The target was a histidine kinase/HSP90-like ATPase domain-containing protein from a Clostridiales bacterium, possibly a single domain of it. Its binding site was largely helical, with a hydrophobic stretch beside several acidic residues.

Target sequence: MKNRSEIRMPAGAGNILPLRLFFSGMATRAGLDVDDIEDVKAAVSEACVLLMAGAGGGELRITVESGDGLWAECAVEGYEEETFDADAAGMSRIILEALADEADFFDRDGKTERLSFKFRTRV

Starting minibinder, 73 residues: MKKLSKKEKKVIKEAFRLFRSGRYGALIDLIDKYEEEAEKGDDEEGKDLKKLIKKFKKFIKNHFEKRLKLYQV

This is the structural model for those sequences.
């Protein structure tokens, strides 16, 4: 059975730092090298930017599995109001696709409400 | 929705890592290298790479300080 952790927290920029710290620890536990750990932290930041662009308040739901590299699923629930930021969202998606070995995005009404990414170990 | 090609992923990953680490001189050199390579390509792949590099340059120019705050170590 793989190690699976779940986090729920308010959708807000102030929670990005705690998430980066958590993912740094999970990436280390998964055996990723230093450069890949930094990429995971960046992917988390971009995921938050992308998801919160589509949610005006609400809740982030994060699932992380470690054991064969690191896999994560990030979602936002309880959408209220939104701020349009097409340039930032577009680049966040591009960065995630470039950094992660796999990245998938699930949009509703033209906004990303859920995404997943995977980082494989080099072994 | 169009996925990035293997080359496009490499270009963005290398550029983003240099940007994130503050190696801006190396970033400029990398962008110049890939822009030159993209100009030699007169096919769809070369055109796509040019568009991607342009978008990345615009992103850096417009969002430089905002994104750096998000990447605190």
């Amino acid at each position: 059975m793989k190690n699976r952790s779940e986090i729920r927290m308010p959708a807000g920029a102030g929670n990005i730092l705690p998430l980066r710290l958590f993912f740094s620890g999970m990436a280390t536990r998964a055996g990723l090298d230093v450069d890949d750990i930094e990429d995971v932290k960046a992917a988390v930041s971009e995921a938050c930017v992308l998801l919160m662009a589509g949610a005006g308040g609400g809740e982030l739901r994060i699932t992380v599995e470690s054991g064969d590299g690191l896999w994560a699923e990030c979602a936002v629930e309880g959408y209220e109001e939104e701020t349009f930021d097409a340039d930032a969202a577009g680049m966040s998606r591009i960065i995630l696709e470039a950094l992660a070995d796999e990245a998938d995005f699930f949009d509703r009404d033209g906004k990303t409400e859920r995404l997943s990414f995977k980082f494989r170990t080099r072994v | 929705m169009k996925k990035l090609s293997k080359k496009e992923k490499k270009v963005i990953k290398e550029a983003f890592r240099l940007f994130r680490s503050g190696r801006y001189g190396a970033l400029i050199d990398l962008i110049d290298k890939y822009e030159e390579e993209a100009e030699k390509g007169d096919d769809e792949e070369g055109k796509d790479l040019k568009k991607l590099i342009k978008k990345f340059k615009k992103f850096i120019k417009n969002h430089f300080e905002k994104r750096l705050k998000l990447y605190q170590v």

The binder met the site mainly through helices 1 and 3 and its two ends. All structures and changes in binding came from computation, not measurement. Each mutant was made from the parent sequence, the best design up to that point, and its substitutions were carried forward only where stated.

The first mutant was I12L+K55L. In helix 1, I12 lay against target I94 and A98, while K55 in helix 3 grazed target M91 and I94. With both installed, the binder was predicted to be inferior. L55 settled against I94, but binder L12 and L4 lost it, and binder F16 lost target A42 and L99. Looser packing along helix 1 may have outweighed the gains.

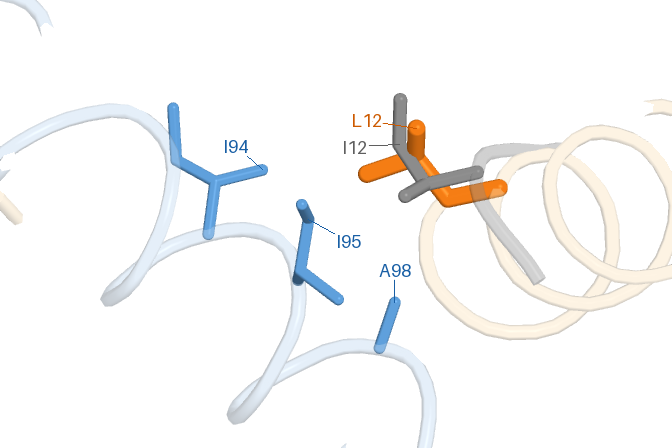
I12L, with the old side chain in gray, the new one in orange, and target I94, I95 and A98 in blue. These views use one predicted model apiece and draw its polar contacts as dashes; a bond that most other predictions lack is treated as absent in the text.

L52M+Q72E altered helix 3, where L52 rested on target I94 and Q72 brushed target L17 and R20. The pair hurt predicted binding. M52 still reached I94 and E72 had no lasting contact, differences too small to explain the result.

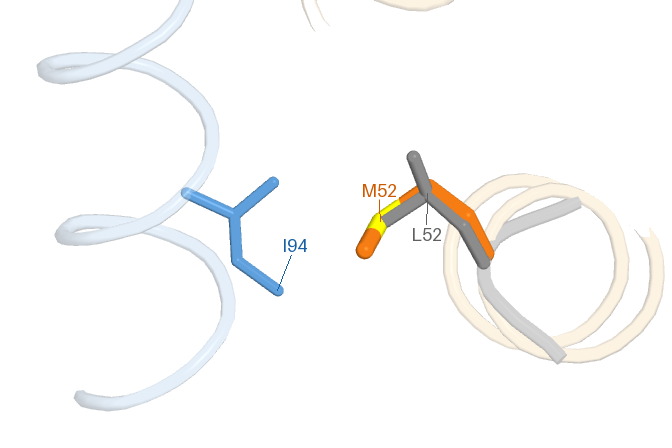
L52M beside target I94.

In F16V+K47R, the original F16 of helix 1 touched target A42, I95 and L99, whereas K47 had no regular target partner. For this mutant the computed strength of binding grew, and it became the parent sequence. V16 retained I95 and L99, R47 stayed off the target, and binder I12, K13 and L70 gained target I95, L99 and I16, respectively. The smaller valine may have let the helix seat better, although neither substitution was tried alone.

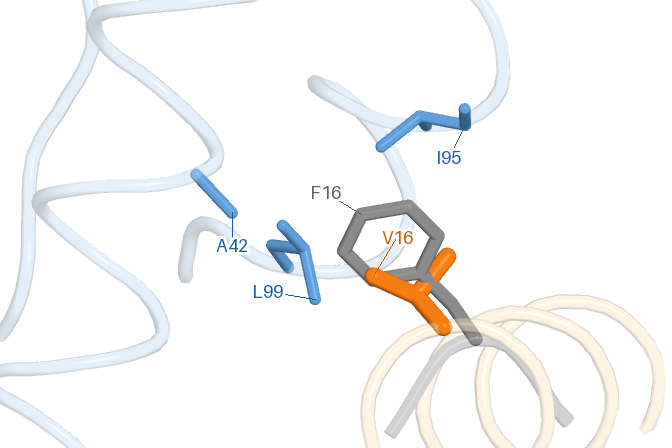
F16V with target A42, I95 and L99.

K9W+H63I replaced two residues that leaned on target alanines, K9 of helix 1 on A98 and H63 of helix 3 on A88. The modelled binder proved far inferior. It could not be placed reliably on the target, so the cause could not be traced to either position.

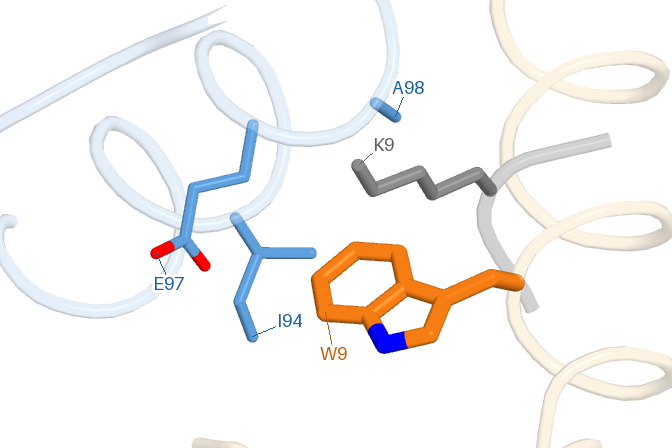
K9W near target I94, E97 and A98.

K3H+V73P changed both ends of the binder, where K3 hydrogen-bonded to the backbone of target A103 and V73 touched target L17. The pair neither helped nor hurt predicted binding. H3 only skimmed target E97, while P73 kept L17 and made backbone hydrogen bonds to target R20 and K41. A loss at one end perhaps offset a gain at the other.

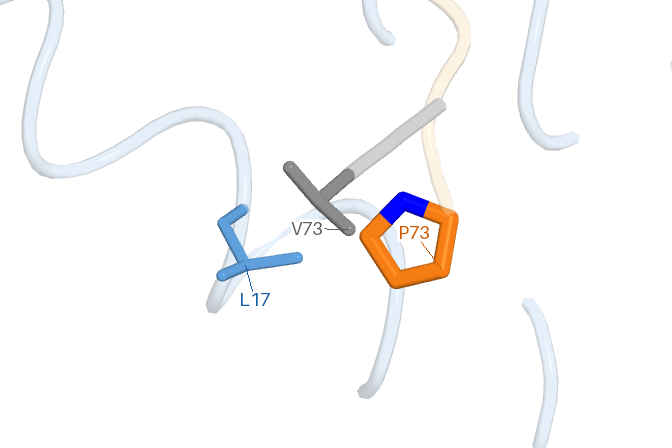
V73P beside target L17.

In K9N+F59W, K9 had contacted target A98, and F59 of helix 3 had covered target M91 and I95. The expected strength of binding shrank. Both new residues kept those partners, but binder L4 lost target E97 and A98. Either the missing charge or the larger ring could have disturbed the fit.

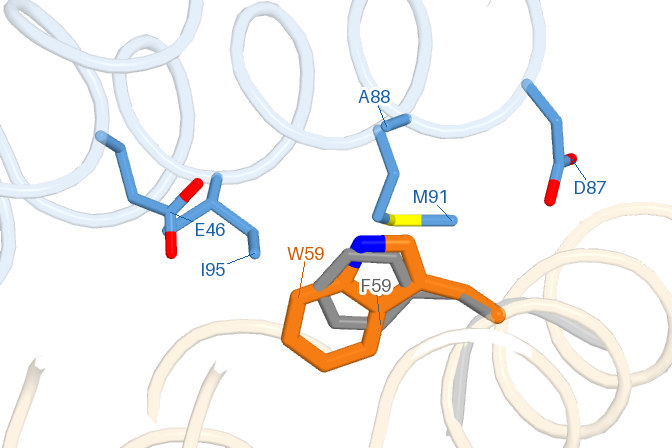
F59W among target E46, D87, A88, M91 and I95.

K9D alone reversed the charge of the lysine resting on target A98. With it installed, the binder was predicted to be much poorer. No dependable bound arrangement emerged. Since every mutant lacking K9 fared worse, a long, positive side chain probably suited this spot near target E97, which would repel an aspartate.

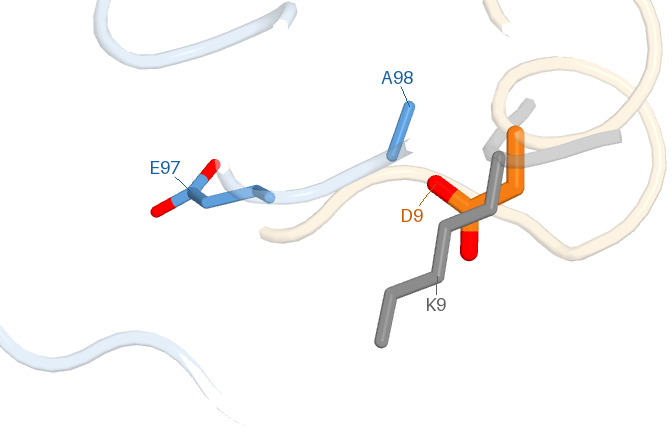
K9D near target E97 and A98.

H63R lengthened the helix 3 residue that met target A88. This substitution severely hurt computed binding. R63 formed a salt bridge with target E46, while binder R67 lost both its hold on E46 and its hydrogen bond to target S92. The new arginine appeared to displace a better-placed one.

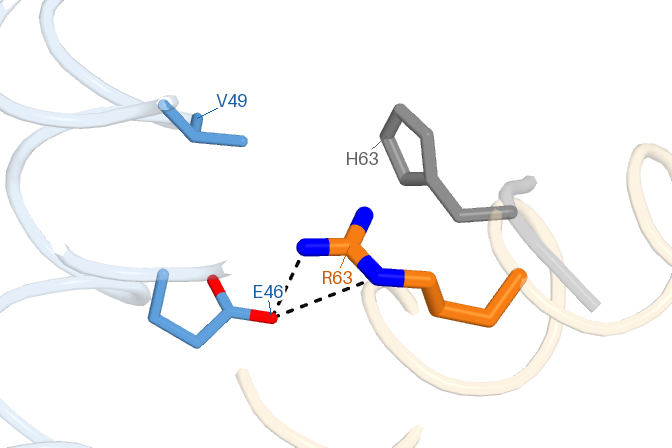
H63R with target E46 and V49, the old binder overlaid on the new pose.

R67I removed the helix 3 arginine that paired with target E46 and hydrogen-bonded to target S92. Predicted binding strength fell sharply. I67 made no stable contact, and binder L70 lost target I16 and R20. Isoleucine could supply neither charge nor side-chain hydrogen bonds, which supported the idea that R67 anchored this end of the helix.

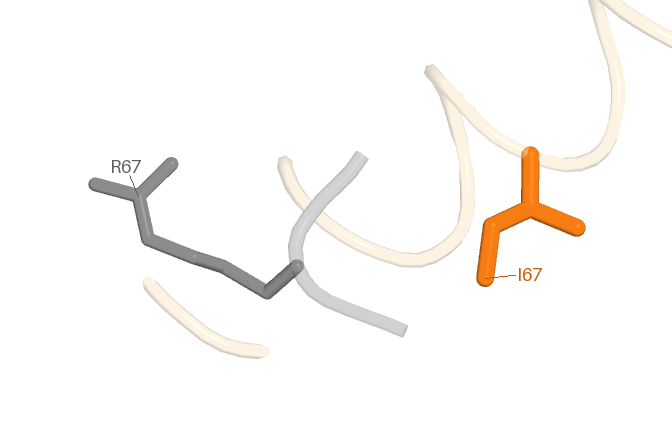
R67I, with the old binder overlaid on the new pose.

M1S shortened the binder's first residue, which only grazed target R93. The modelled binder proved superior, and S1 entered the parent sequence. Serine touched R93 just as lightly, so the contacts did not explain the gain.

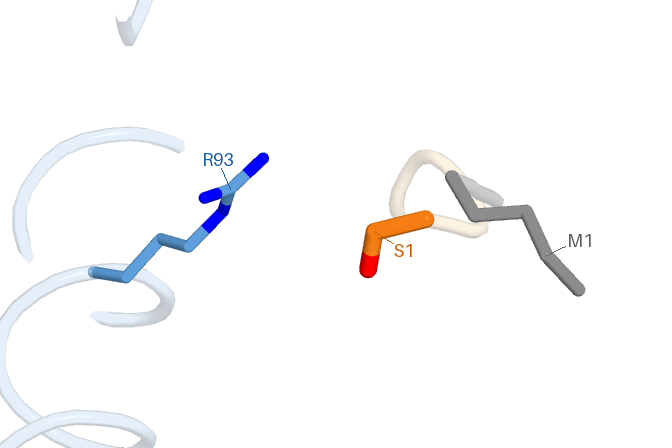
M1S beside target R93.

A15G took the methyl group from a helix 1 residue with no steady target partner. It neither helped nor hurt computed binding. G15 also stayed out of the interface, and glycine's usual cost to a helix was not apparent.

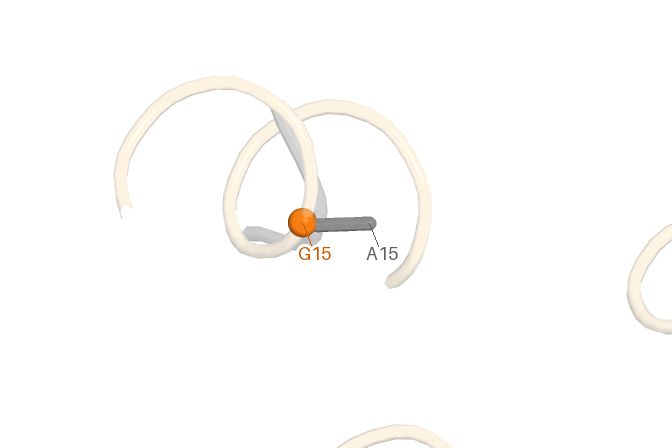
A15G in close-up, with no target residue near enough to show.

F19I exchanged a ring for a branched side chain at another helix 1 position that did not engage the target. Expected binding strength grew, and the substitution was kept. I19 made no lasting contact either, but binder L70 gained target S45, while binder R17 and R67 lost target D36 and V49, respectively. The benefit was presumably indirect, perhaps through packing within the binder.

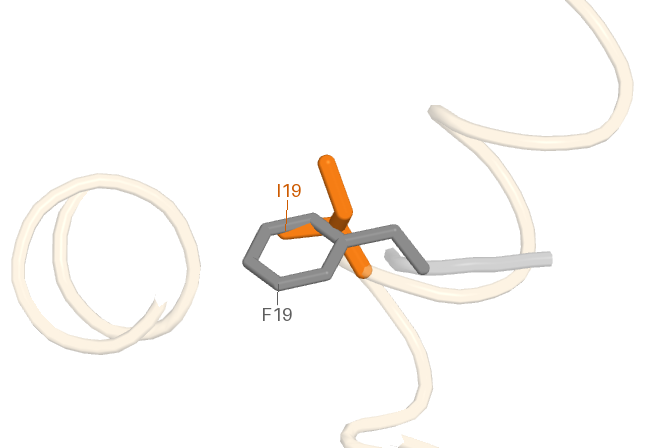
F19I in close-up, with no target residue in range.

L70Q+Y71E changed the end of helix 3. L70 lay on target I16 and S45, and Y71 lay on target A42, S45 and E46, hydrogen-bonding to the last. Both backbones also bonded to target R20. With the pair installed, the binder was predicted to be far inferior. Neither new residue held on to the target, and binder R67 lost its bond to target S92. The polar replacements probably gave up hydrophobic packing, and E71 may also have been repelled by target E46.

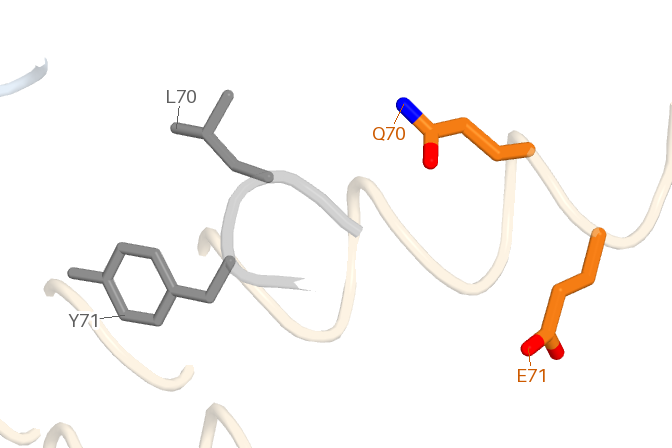
L70Q+Y71E, with the old binder overlaid on the new pose.

S1A+V73L involved the termini, where S1 now had no regular contact and V73 touched target L17 while its backbone bonded to target R20 and K41. Modelled binding was neither helped nor hurt. A1 remained free, and L73 added packing against target I16 and R20 but lost the K41 bond, possibly an even trade.

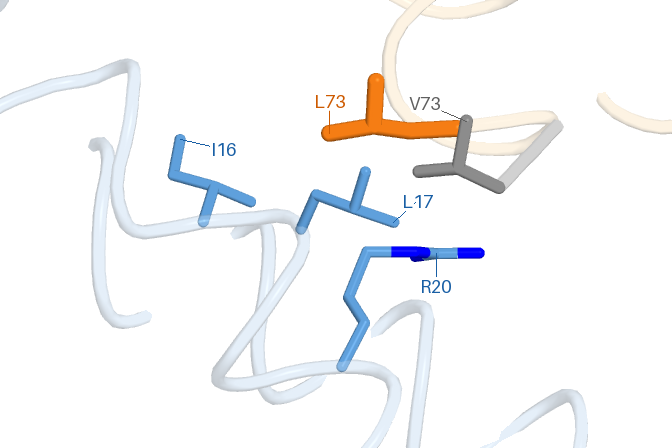
V73L with target I16, L17 and R20.

Y71F removed only the hydroxyl of the tyrosine that sat on target A42 and S45 and hydrogen-bonded to target E46. The computed strength of binding shrank greatly. F71 still touched A42 and E46, but the hydrogen bond, the S45 contact and the backbone bond to target R20 were gone. The hydroxyl therefore seemed both to engage E46 and to position the ring.

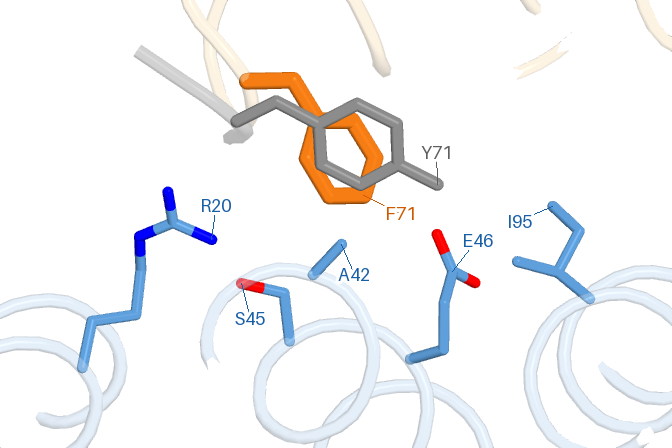
Y71F among target R20, A42, S45, E46 and I95.

K2R+K66A replaced two lysines, K2 in fleeting contact with target E97 and K66 in helix 3 without a stable partner. The binder was predicted to be superior, and this mutant became the parent sequence. Neither R2 nor A66 engaged the target consistently, leaving the gain unexplained and the credit unassigned.

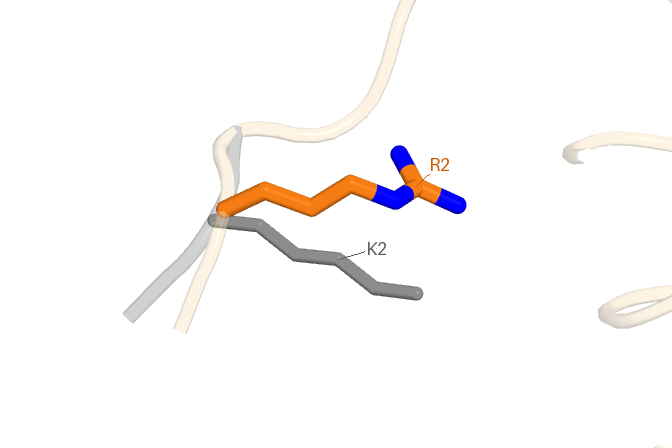
K2R in close-up, with no target residue close enough to appear.

In L4K+K13N, L4 of the N-terminal loop had nestled against target I94, E97 and A98. K13 of helix 1 had formed a salt bridge with target D39 and touched target L99, though near the like charge of target R122. The pair badly hurt predicted binding. The binder had no reliable placement, which could reflect the loss of hydrophobic packing, the salt bridge or both.

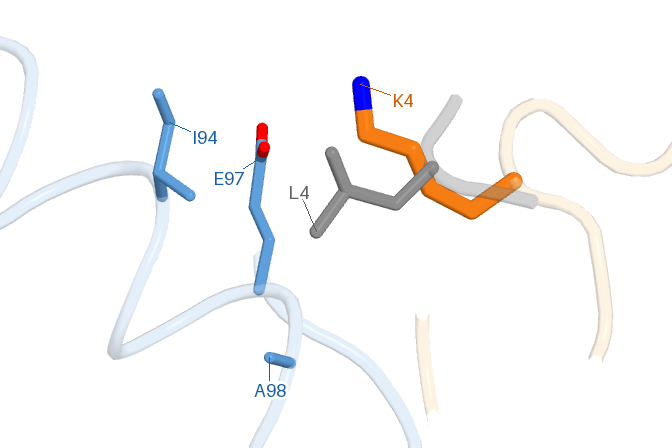
L4K with target I94, E97 and A98, the mutant overlaid on the earlier design's pose.

R20Y replaced the binder's helix 1 arginine that formed salt bridges with target E38 and D39. Expected binding strength shrank. Y20 lay against target E38 and A42 and hydrogen-bonded to D39, but a neutral ring probably could not make up for charge pairing on this acidic patch.

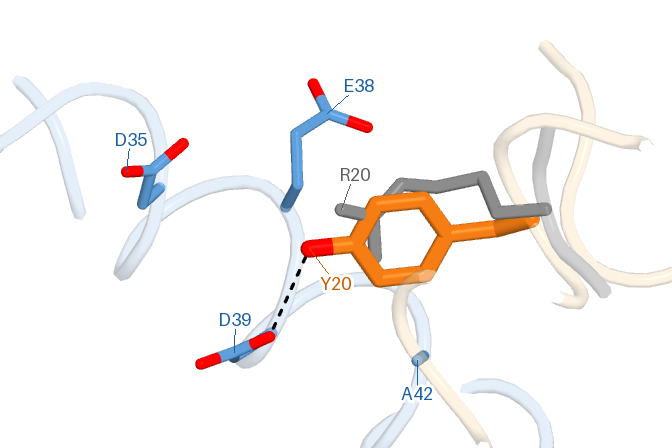
R20Y with target D35, E38, D39 and A42.

The best design overall carried M1S+K2R+F16V+F19I+K47R+K66A. It was predicted to bind far better than the starting minibinder, and its interface was modelled with confidence.

Final sequence: SRKLSKKEKKVIKEAVRLIRSGRYGALIDLIDKYEEEAEKGDDEEGRDLKKLIKKFKKFIKNHFEARLKLYQV

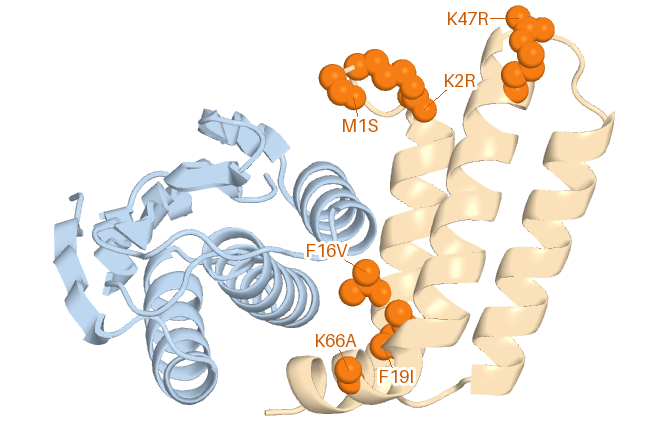
The final complex, with the target in pale blue, the binder in pale orange and the side chains that differ from the start as orange spheres.

Taken together, the predictions favored a binder that served three parts of the site. The hydrophobic stretch of target M91, I94, I95, A98 and L99 took nonpolar side chains from binder L4, I12, V16, L52, F56 and F59, with K9 alongside. Acidic target E38 and D39 took the positive charges of binder K13, R17 and R20. Target E46 called for both an arginine at binder position 67 and a tyrosine with its hydroxyl at 71, while binder L70 and V73 covered target I16 and L17.

The favored mutants preserved these interactions and changed residues mostly outside the interface, apart from the smaller hydrophobic side chain at binder position 16. The predictions argued against an acid at binder position 9, a competing arginine at 63, and removing the charge at 20 or 67 or the hydroxyl at 71. On the evidence of paired substitutions only, they also disfavored polar residues at 4 and 70 and loss of the lysine at 13.